The target was the DsrE protein from Aquificota, with this sequence: MKLLILMASNPYSADFNTMVKFAKAGIKRNDKVSIFFMANGTYCLNHDKVKELAEEGVKLYYCAHNAEERKINPPSYAESSSMYGLSKLIVEADKVINLS

The starting binder was a nanobody (VHH), numbered sequentially along its chain: QVQLVESGGGLVQPGGSLRLSCAASGFTFSSSSVLRIGWFRQAPGQGLEAVAAIKLFLDITYYADSVKGRFTISRDNSKNTLYLQMNSLRAEDTAVYYCAAAFRPGWDVWELYDYWGQGTLVTVSS

Co-folded model of the target and the binder:
Amino acid sequence: MKLLILMASNPYSADFNTMVKFAKAGIKRNDKVSIFFMANGTYCLNHDKVKELAEEGVKLYYCAHNAEERKINPPSYAESSSMYGLSKLIVEADKVINLS
Amino acid sequence: QVQLVESGGGLVQPGGSLRLSCAASGFTFSSSSVLRIGWFRQAPGQGLEAVAAIKLFLDITYYADSVKGRFTISRDNSKNTLYLQMNSLRAEDTAVYYCAAAFRPGWDVWELYDYWGQGTLVTVSS
Repeated sequence: MKLLILMASNPYSADFNTMVKFAKAGIKRNDKVSIFFMANGTYCLNHDKVKELAEEGVKLYYCAHNAEERKINPPSYAESSSMYGLSKLIVEADKVINLS
Repeated sequence: QVQLVESGGGLVQPGGSLRLSCAASGFTFSSSSVLRIGWFRQAPGQGLEAVAAIKLFLDITYYADSVKGRFTISRDNSKNTLYLQMNSLRAEDTAVYYCAAAFRPGWDVWELYDYWGQGTLVTVSS
């Protein structure tokens, strides 16, 4: 199952812990897990828990425009994308979880 | 610039042992954004085959079924060097061995390796 998590909340929000829990649950189920970071969610990109998810095989994407607006230095383990790129991920996903 | 340089290849008899090294530069194993590093091989006239890999942050190792129990992947963070200890070598282990690094996650541990070394030849023959 392809699981897509949409993350628009900053890393100090309750949604951050929820994001981590859903991603790890998906890994345990052998789901193909992806997270798309947008808006204030782009502040999460460099968090150690997000790096851990990347190493566990969670594919990470972010809106380049949102990251640039926030002057975020994106990590190498996340793929630069766009809201157009997000529309493609949504079409391919079996389940979408929105955390915003 | 990321560079990977393999060494330690050579001629060895069946049943013998060999240790390969991969010196990395342009990133560090302990503090960089690199996620995985591993060994791949290509026998003459054959496609590329996965051998072994490490997930560097979690320190988890993976092996192809054909080498499991005979080969050991390891690293030395202080020397920024990856190793492949090859024991009980067989003729079918003859190949050019490549070191490779992955900076992006894949759903499969063997996919999306961004940087590759030049390779070192291992020949297992009587």

All structures and binding effects described here were predicted by computation, and none was measured.

The first round put lysine in place of Ser33 in the binder's CDR1 and lysine in place of Phe57 in CDR2, for a predicted gain. Phe57 had rested against target Lys51, Glu52 and Glu55, with a backbone hydrogen bond to Glu55. Lys57 instead formed a salt bridge with Glu55, plausibly a better match for this charged helix, while Lys33 made no lasting contact.

The pose also shifted. Binder Leu35 left target Ala54 and Tyr77, binder Lys55 moved its hydrogen bond from the backbone of target Glu55 to that of Glu56, and binder Lys55 and Tyr62 both engaged target Ile27. Neither replacement could be credited alone, and the pair became the baseline.

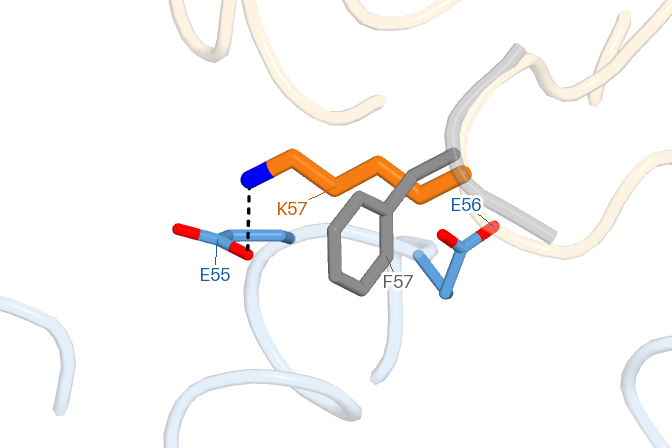
Lysine (orange) in place of Phe57 (gray) near target Glu55 and Glu56 (blue), with the old binder laid onto the new pose. These views use one predicted model apiece and draw its polar contacts as dashes; some don't hold up in repeat predictions, and the text doesn't count them.

Glycine in place of Leu35, combined with isoleucine in place of Asp108 in CDR3, was expected to reduce affinity sharply. The leucine had only grazed target Glu55, and the aspartate target Asn30 and Lys32, yet the variant could not be placed reliably. Such light contacts did not explain the size of the loss.

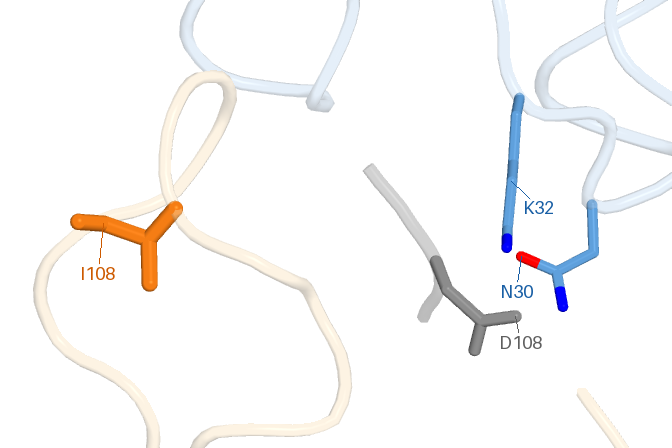
Isoleucine in place of Asp108 near target Asn30 and Lys32, with the variant laid onto the earlier pose.

Tyrosine in place of Pro105 in CDR3 was computed to be strongly unfavorable. The proline had sat against target Ala54 and Glu55, and no dependable binding mode emerged with tyrosine. The larger ring may not have fitted against the helix, or the loop may have needed proline's rigidity.

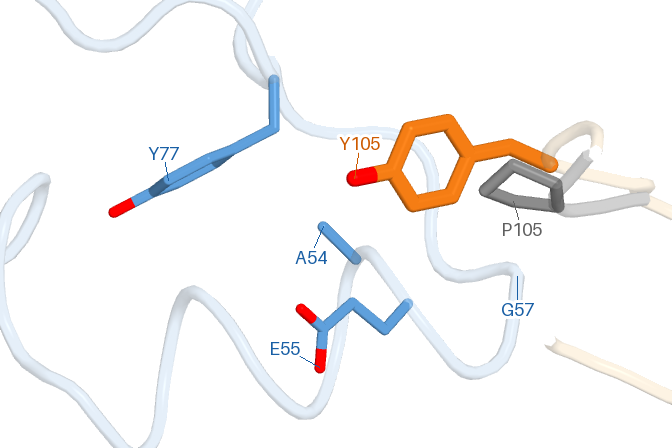
Tyrosine in place of Pro105, with target Ala54, Glu55, Gly57 and Tyr77.

In the fourth round, arginine in place of Lys55 in CDR2 was expected to enhance affinity. Like lysine, arginine lay against target Ile27 and hydrogen-bonded to the backbone of Glu56, but it added a salt bridge with that glutamate. Its longer reach and broad guanidinium group probably allowed it to engage backbone and side chain together. Although binder Pro105 lost its contact with target Ala54, Arg55 entered the baseline.

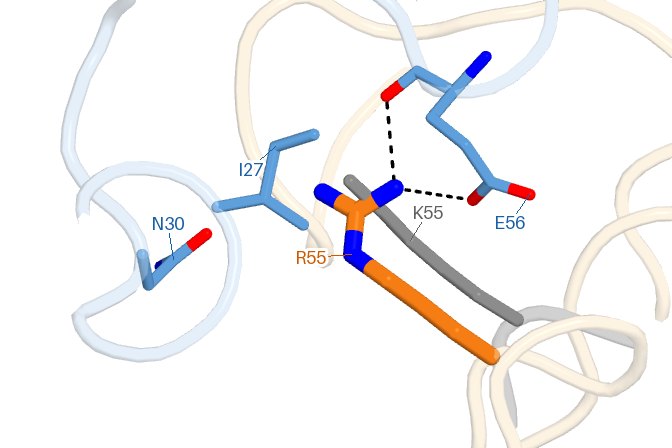
Arginine in place of Lys55, with target Ile27, Asn30 and Glu56.

Proline in place of Trp107 in CDR3 brought a large predicted loss. The tryptophan had spread across target strand residues Lys2, Lys32, Val33 and Lys59 and hydrogen-bonded to the Val33 backbone. The proline variant had no well-defined pose. A broad indole ring can cover the hydrocarbon stems of lysines, whereas proline offers little surface and may also have bent the loop.

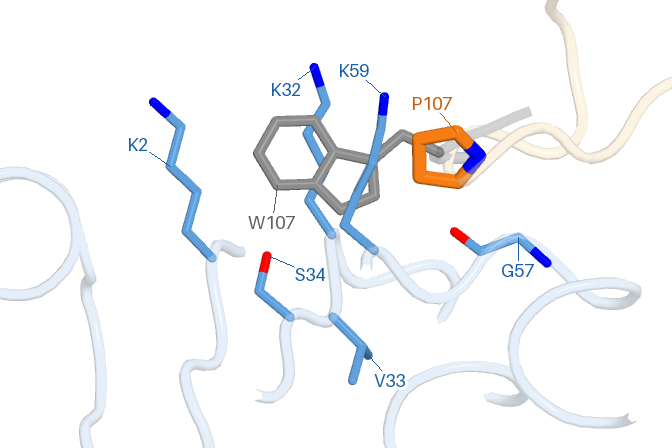
Proline in place of Trp107, with target Lys2, Lys32, Val33, Ser34, Gly57 and Lys59.

Round six paired glutamate in place of Leu35 with isoleucine in place of Asp108, and was computed to be highly unfavorable. In the baseline, Leu35 brushed target Glu55 and Asp108 leaned on target Lys32; the variant's placement was uncertain. Repulsion between glutamates was one possible cause. Ile108, shared with round two, was another, but neither was tested alone.

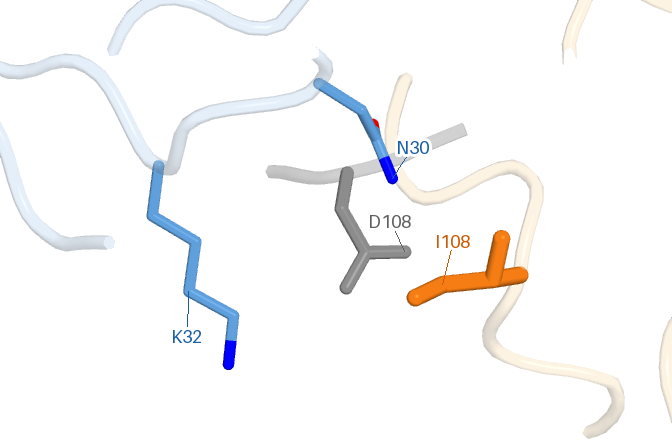
Isoleucine in place of Asp108 beside target Asn30 and Lys32, with the variant superimposed on the earlier pose.

Phenylalanine in place of Tyr62 in CDR2, together with tyrosine in place of Trp107, was expected to reduce affinity greatly. Phe62 touched target Lys28 and Asn30 but, lacking a hydroxyl, lost the hydrogen bond to the Ile27 backbone. Tyr107 stayed against target Lys32, Val33 and Lys59, lost Lys2, and bonded to Ser34 rather than the Val33 backbone. Binder Leu58 gained contact with target Ile27. The lost backbone bonds may have mattered, though the two replacements were not separated.

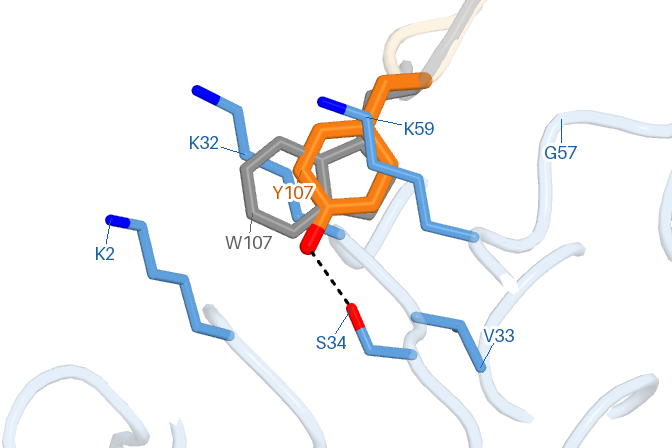
Tyrosine in place of Trp107, with target Lys2, Lys32, Val33, Ser34, Gly57 and Lys59.

With asparagine in place of Trp107, the predicted loss was severe, and no credible complex was obtained. Asparagine can donate a hydrogen bond, as tryptophan does, but its small polar side chain probably could not reproduce the packing across the target's lysines and Val33.

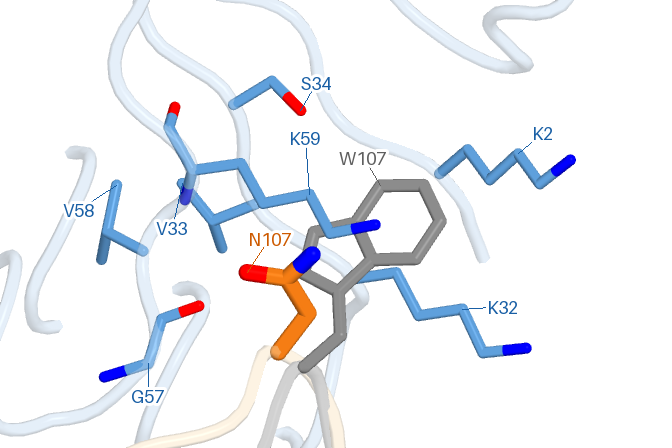
Asparagine in place of Trp107, laid onto the earlier pose, with target Lys2, Lys32, Val33, Ser34, Gly57, Val58 and Lys59.

Glutamine in place of Val109 in CDR3 was computed to be very unfavorable. Valine had held target Asn30 through packing and a hydrogen bond from its own backbone, and the variant found no reliable pose. Since glutamine has the same backbone groups, valine's compact, branched shape may have been what positioned the loop for that bond.

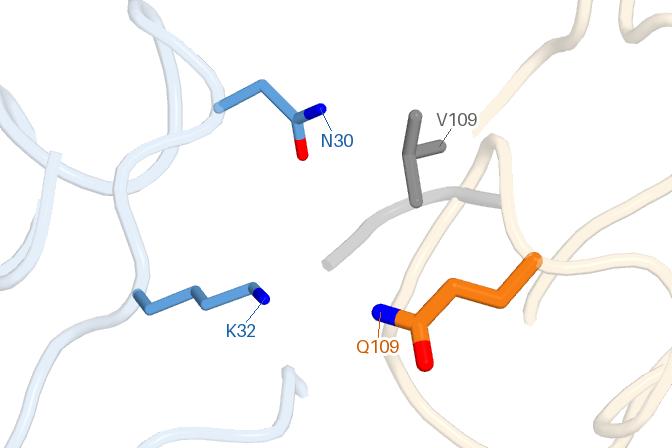
Glutamine in place of Val109, laid onto the earlier pose, with target Asn30 and Lys32.

The tenth round tested isoleucine in place of Arg55 and gave a large predicted loss. The binder could no longer be placed with confidence. Isoleucine might suit target Ile27 chemically, but its side chain could supply neither the salt bridge nor the hydrogen bond that arginine had made with target Glu56.

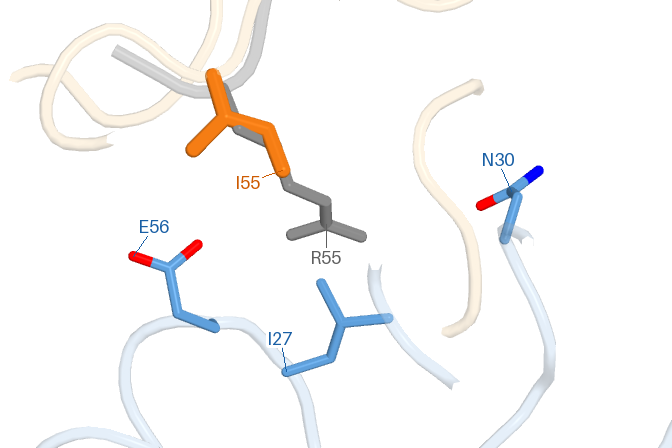
Isoleucine in place of Arg55, laid onto the earlier pose, with target Ile27, Asn30 and Glu56.

Tyrosine in place of Arg55 was expected to reduce affinity steeply, and it left the binding mode unresolved. Tyrosine can donate a hydrogen bond but has no positive charge to offer target Glu56. Taken with lysine and isoleucine, this suggested that the position needed a long, flexible cation.

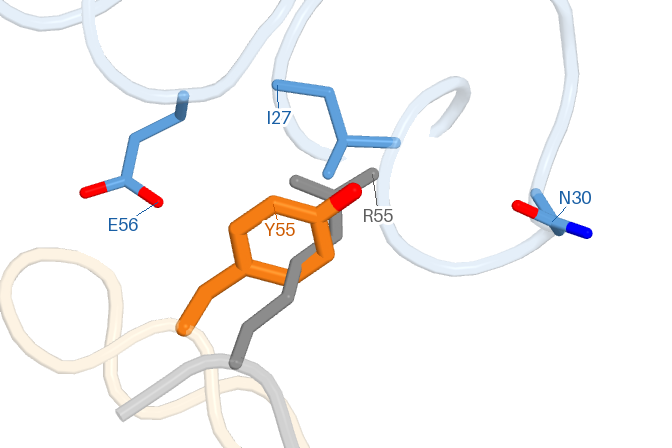
Tyrosine in place of Arg55, with target Ile27, Asn30 and Glu56.

Next came glutamine in place of Trp107 and glutamine in place of Glu111, both in CDR3, with a heavy predicted loss. Gln107 kept the hydrogen bond to the target Val33 backbone and the contact with Lys32, but no longer packed against Lys2, Val33 or Lys59. Position 111 had no stable contact before or after. Binder Leu58 reached target Ile27 and binder Asp108 bonded to target Asn30, without making up the difference. The Val33 bond appeared insufficient without ring packing, although an effect of Gln111 could not be excluded.

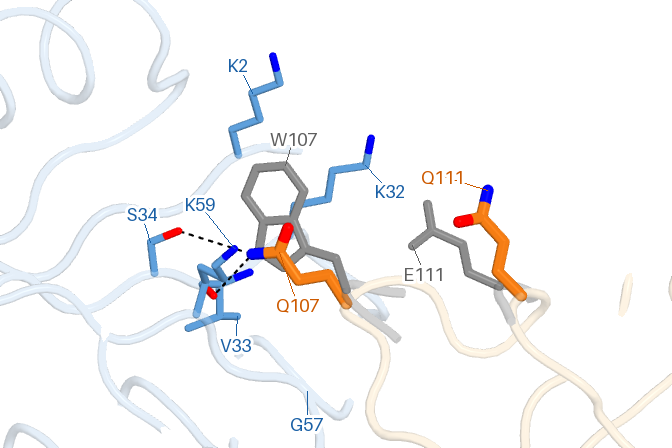
Glutamine in place of both Trp107 and Glu111, with target Lys2, Lys32, Val33, Ser34, Gly57 and Lys59.

Tyrosine in place of Trp107, accompanied by threonine in place of Asp108, left predicted affinity about unchanged. Tyr107 preserved the packing against target Lys32, Val33 and Lys59, gave up Lys2, and moved its hydrogen bond to Ser34. Thr108 lay against target Lys32, as aspartate had. A smaller aromatic ring thus seemed tolerable in this pairing, but the baseline was kept.

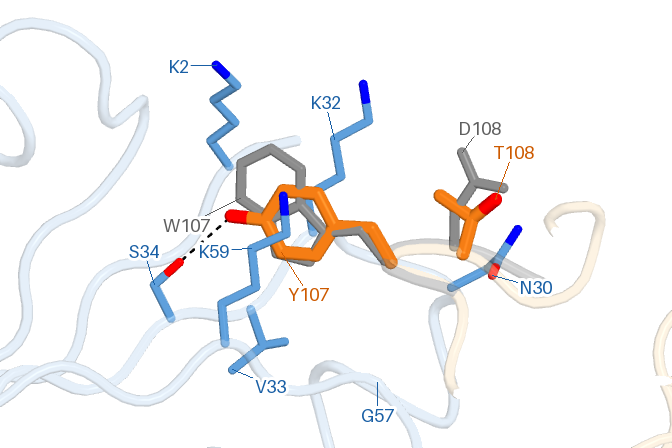
Tyrosine in place of Trp107 and threonine in place of Asp108, with target Lys2, Asn30, Lys32, Val33, Ser34, Gly57 and Lys59.

Aspartate in place of Glu111 was computed to be roughly neutral and was not adopted. Glu111 had formed a salt bridge with target Lys59 in the starting design, but in this background neither acid had a persistent partner on the target. Shortening the side chain therefore probably had little to disturb.

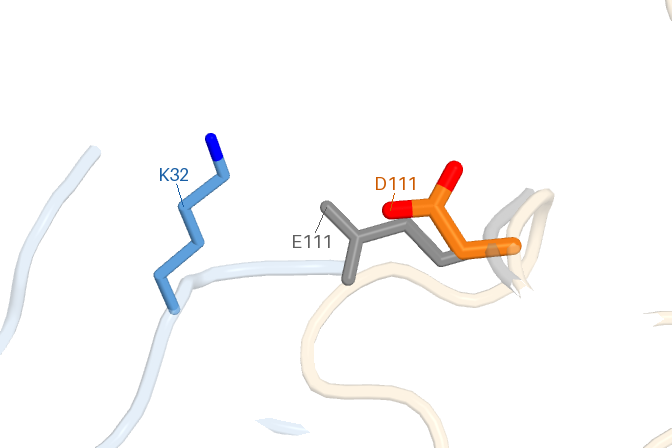
Aspartate in place of Glu111, with target Lys32.

Round fifteen combined aspartate in place of Ser32 in the binder's CDR1 with tyrosine in place of Trp107, for a predicted loss. Neither serine nor aspartate engaged the target steadily. Tyr107 again lacked the contact with target Lys2 and traded the Val33 backbone bond for one to Ser34. That could account for the loss, though the added charge might have acted indirectly.

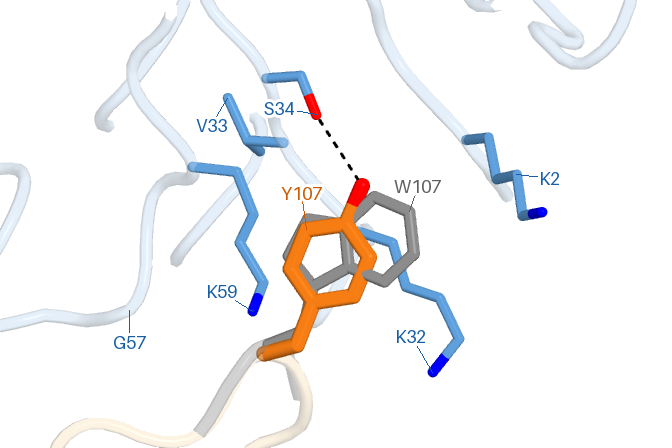
Tyrosine in place of Trp107, shown with target Lys2, Lys32, Val33, Ser34, Gly57 and Lys59.

Threonine in place of Asp108, on its own, was expected to enhance affinity and joined the baseline. Both residues rested against target Lys32, so the contacts did not explain the gain; the branched threonine may have steadied the loop. The result also implied that in round thirteen its benefit had offset a cost from Tyr107.

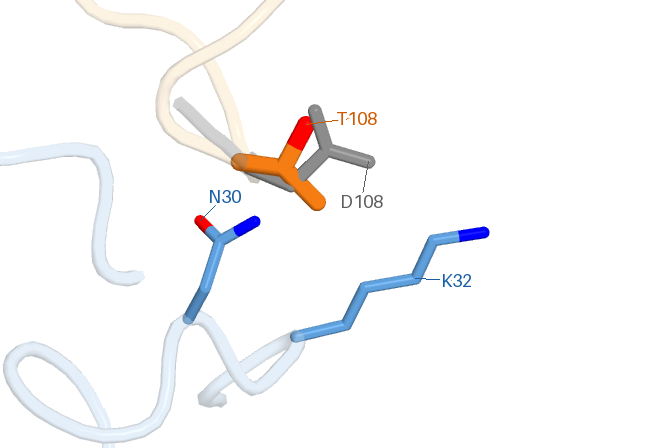
Threonine in place of Asp108, with target Asn30 and Lys32.

Glutamine in place of Gly106 in CDR3 was computed to be strongly unfavorable. Either residue only skimmed target Glu56 and Gly57, and binder Leu58 gained contact with target Ile27, so the interface showed no clear cause. Glycine may have allowed a backbone conformation needed between binder Pro105 and Trp107.

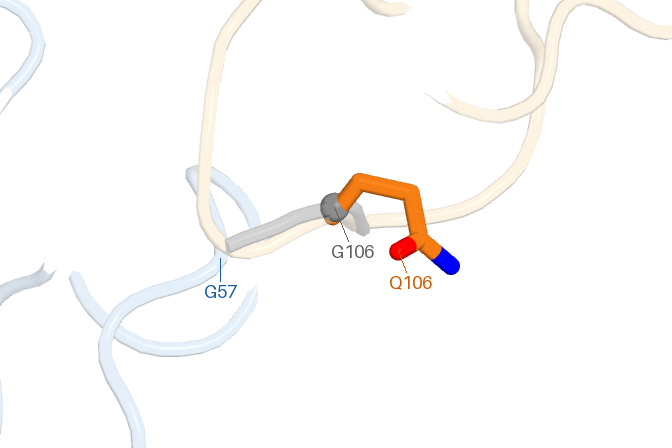
Glutamine in place of Gly106, with target Gly57.

Alanine in place of Tyr62 and arginine in place of Trp107 together produced a large predicted loss, with no trustworthy pose. Alanine removed the side chain that had bonded to the target Ile27 backbone and lain against Asn30. Arginine brought positive charge to a position surrounded by target Lys2, Lys32 and Lys59. Either change, or both, could have been responsible.

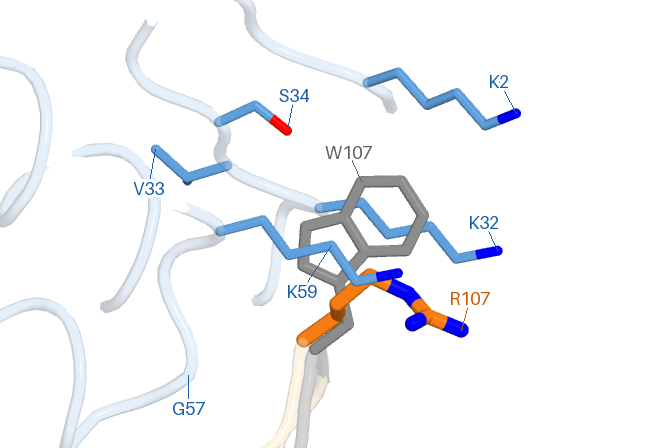
Arginine in place of Trp107, laid onto the earlier pose, with target Lys2, Lys32, Val33, Ser34, Gly57 and Lys59.

Tyrosine in place of Lys57 was expected to reduce affinity substantially. It removed the salt bridge with target Glu55, and the variant's position on the target became uncertain. In line with the first round, this acidic site appeared to prefer a positive charge to an aromatic ring.

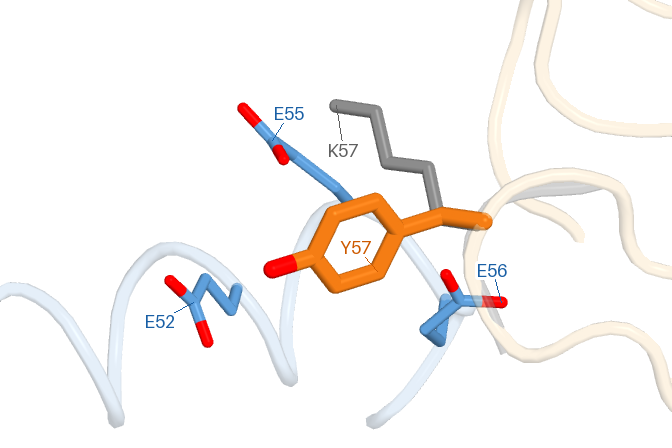
Tyrosine in place of Lys57, laid onto the earlier pose, with target Glu52, Glu55 and Glu56.

The best design overall was the baseline from round sixteen, carrying Lys33, Arg55, Lys57 and Thr108. It showed a large predicted gain over the start and a confidently modelled interface. Its sequence was: QVQLVESGGGLVQPGGSLRLSCAASGFTFSSSKVLRIGWFRQAPGQGLEAVAAIRLKLDITYYADSVKGRFTISRDNSKNTLYLQMNSLRAEDTAVYYCAAAFRPGWTVWELYDYWGQGTLVTVSS

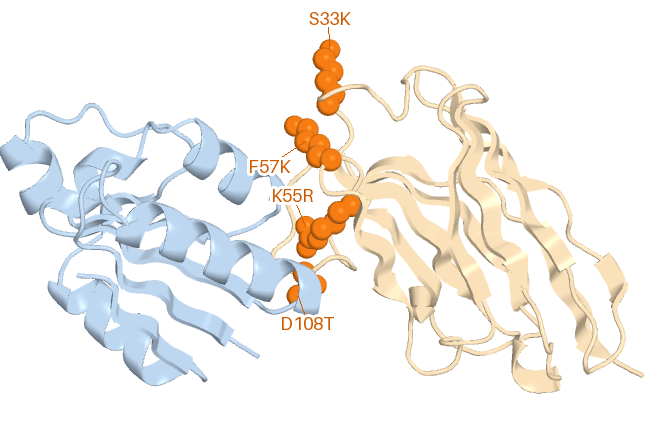
The whole final complex, with the target pale blue, the binder pale orange and the side chains that differ from the start as orange spheres.

Against this target, the predictions favored long, positively charged side chains in CDR2 facing the acidic helix: arginine at position 55 for target Glu56 and lysine at 57 for target Glu55. Nearby, binder Leu58 and Ile60 covered target Glu56 and Lys28, respectively, and binder Tyr62 bonded to the backbone of target Ile27. In CDR3, they favored a broad aromatic ring at 107 across target Lys2, Lys32, Val33 and Lys59, with tryptophan apparently ahead of tyrosine. Around it they preferred compact residues: proline at 105, glycine at 106, threonine at 108 and valine at 109. Position 111 accepted either acid.

The predictions argued against uncharged hydrophobic or aromatic residues at binder positions 55 and 57, nonaromatic residues at 107, and larger side chains at 105, 106 or 109. Isoleucine at 108 and replacements of Leu35 or Tyr62 also looked best avoided, although that evidence came only from paired replacements.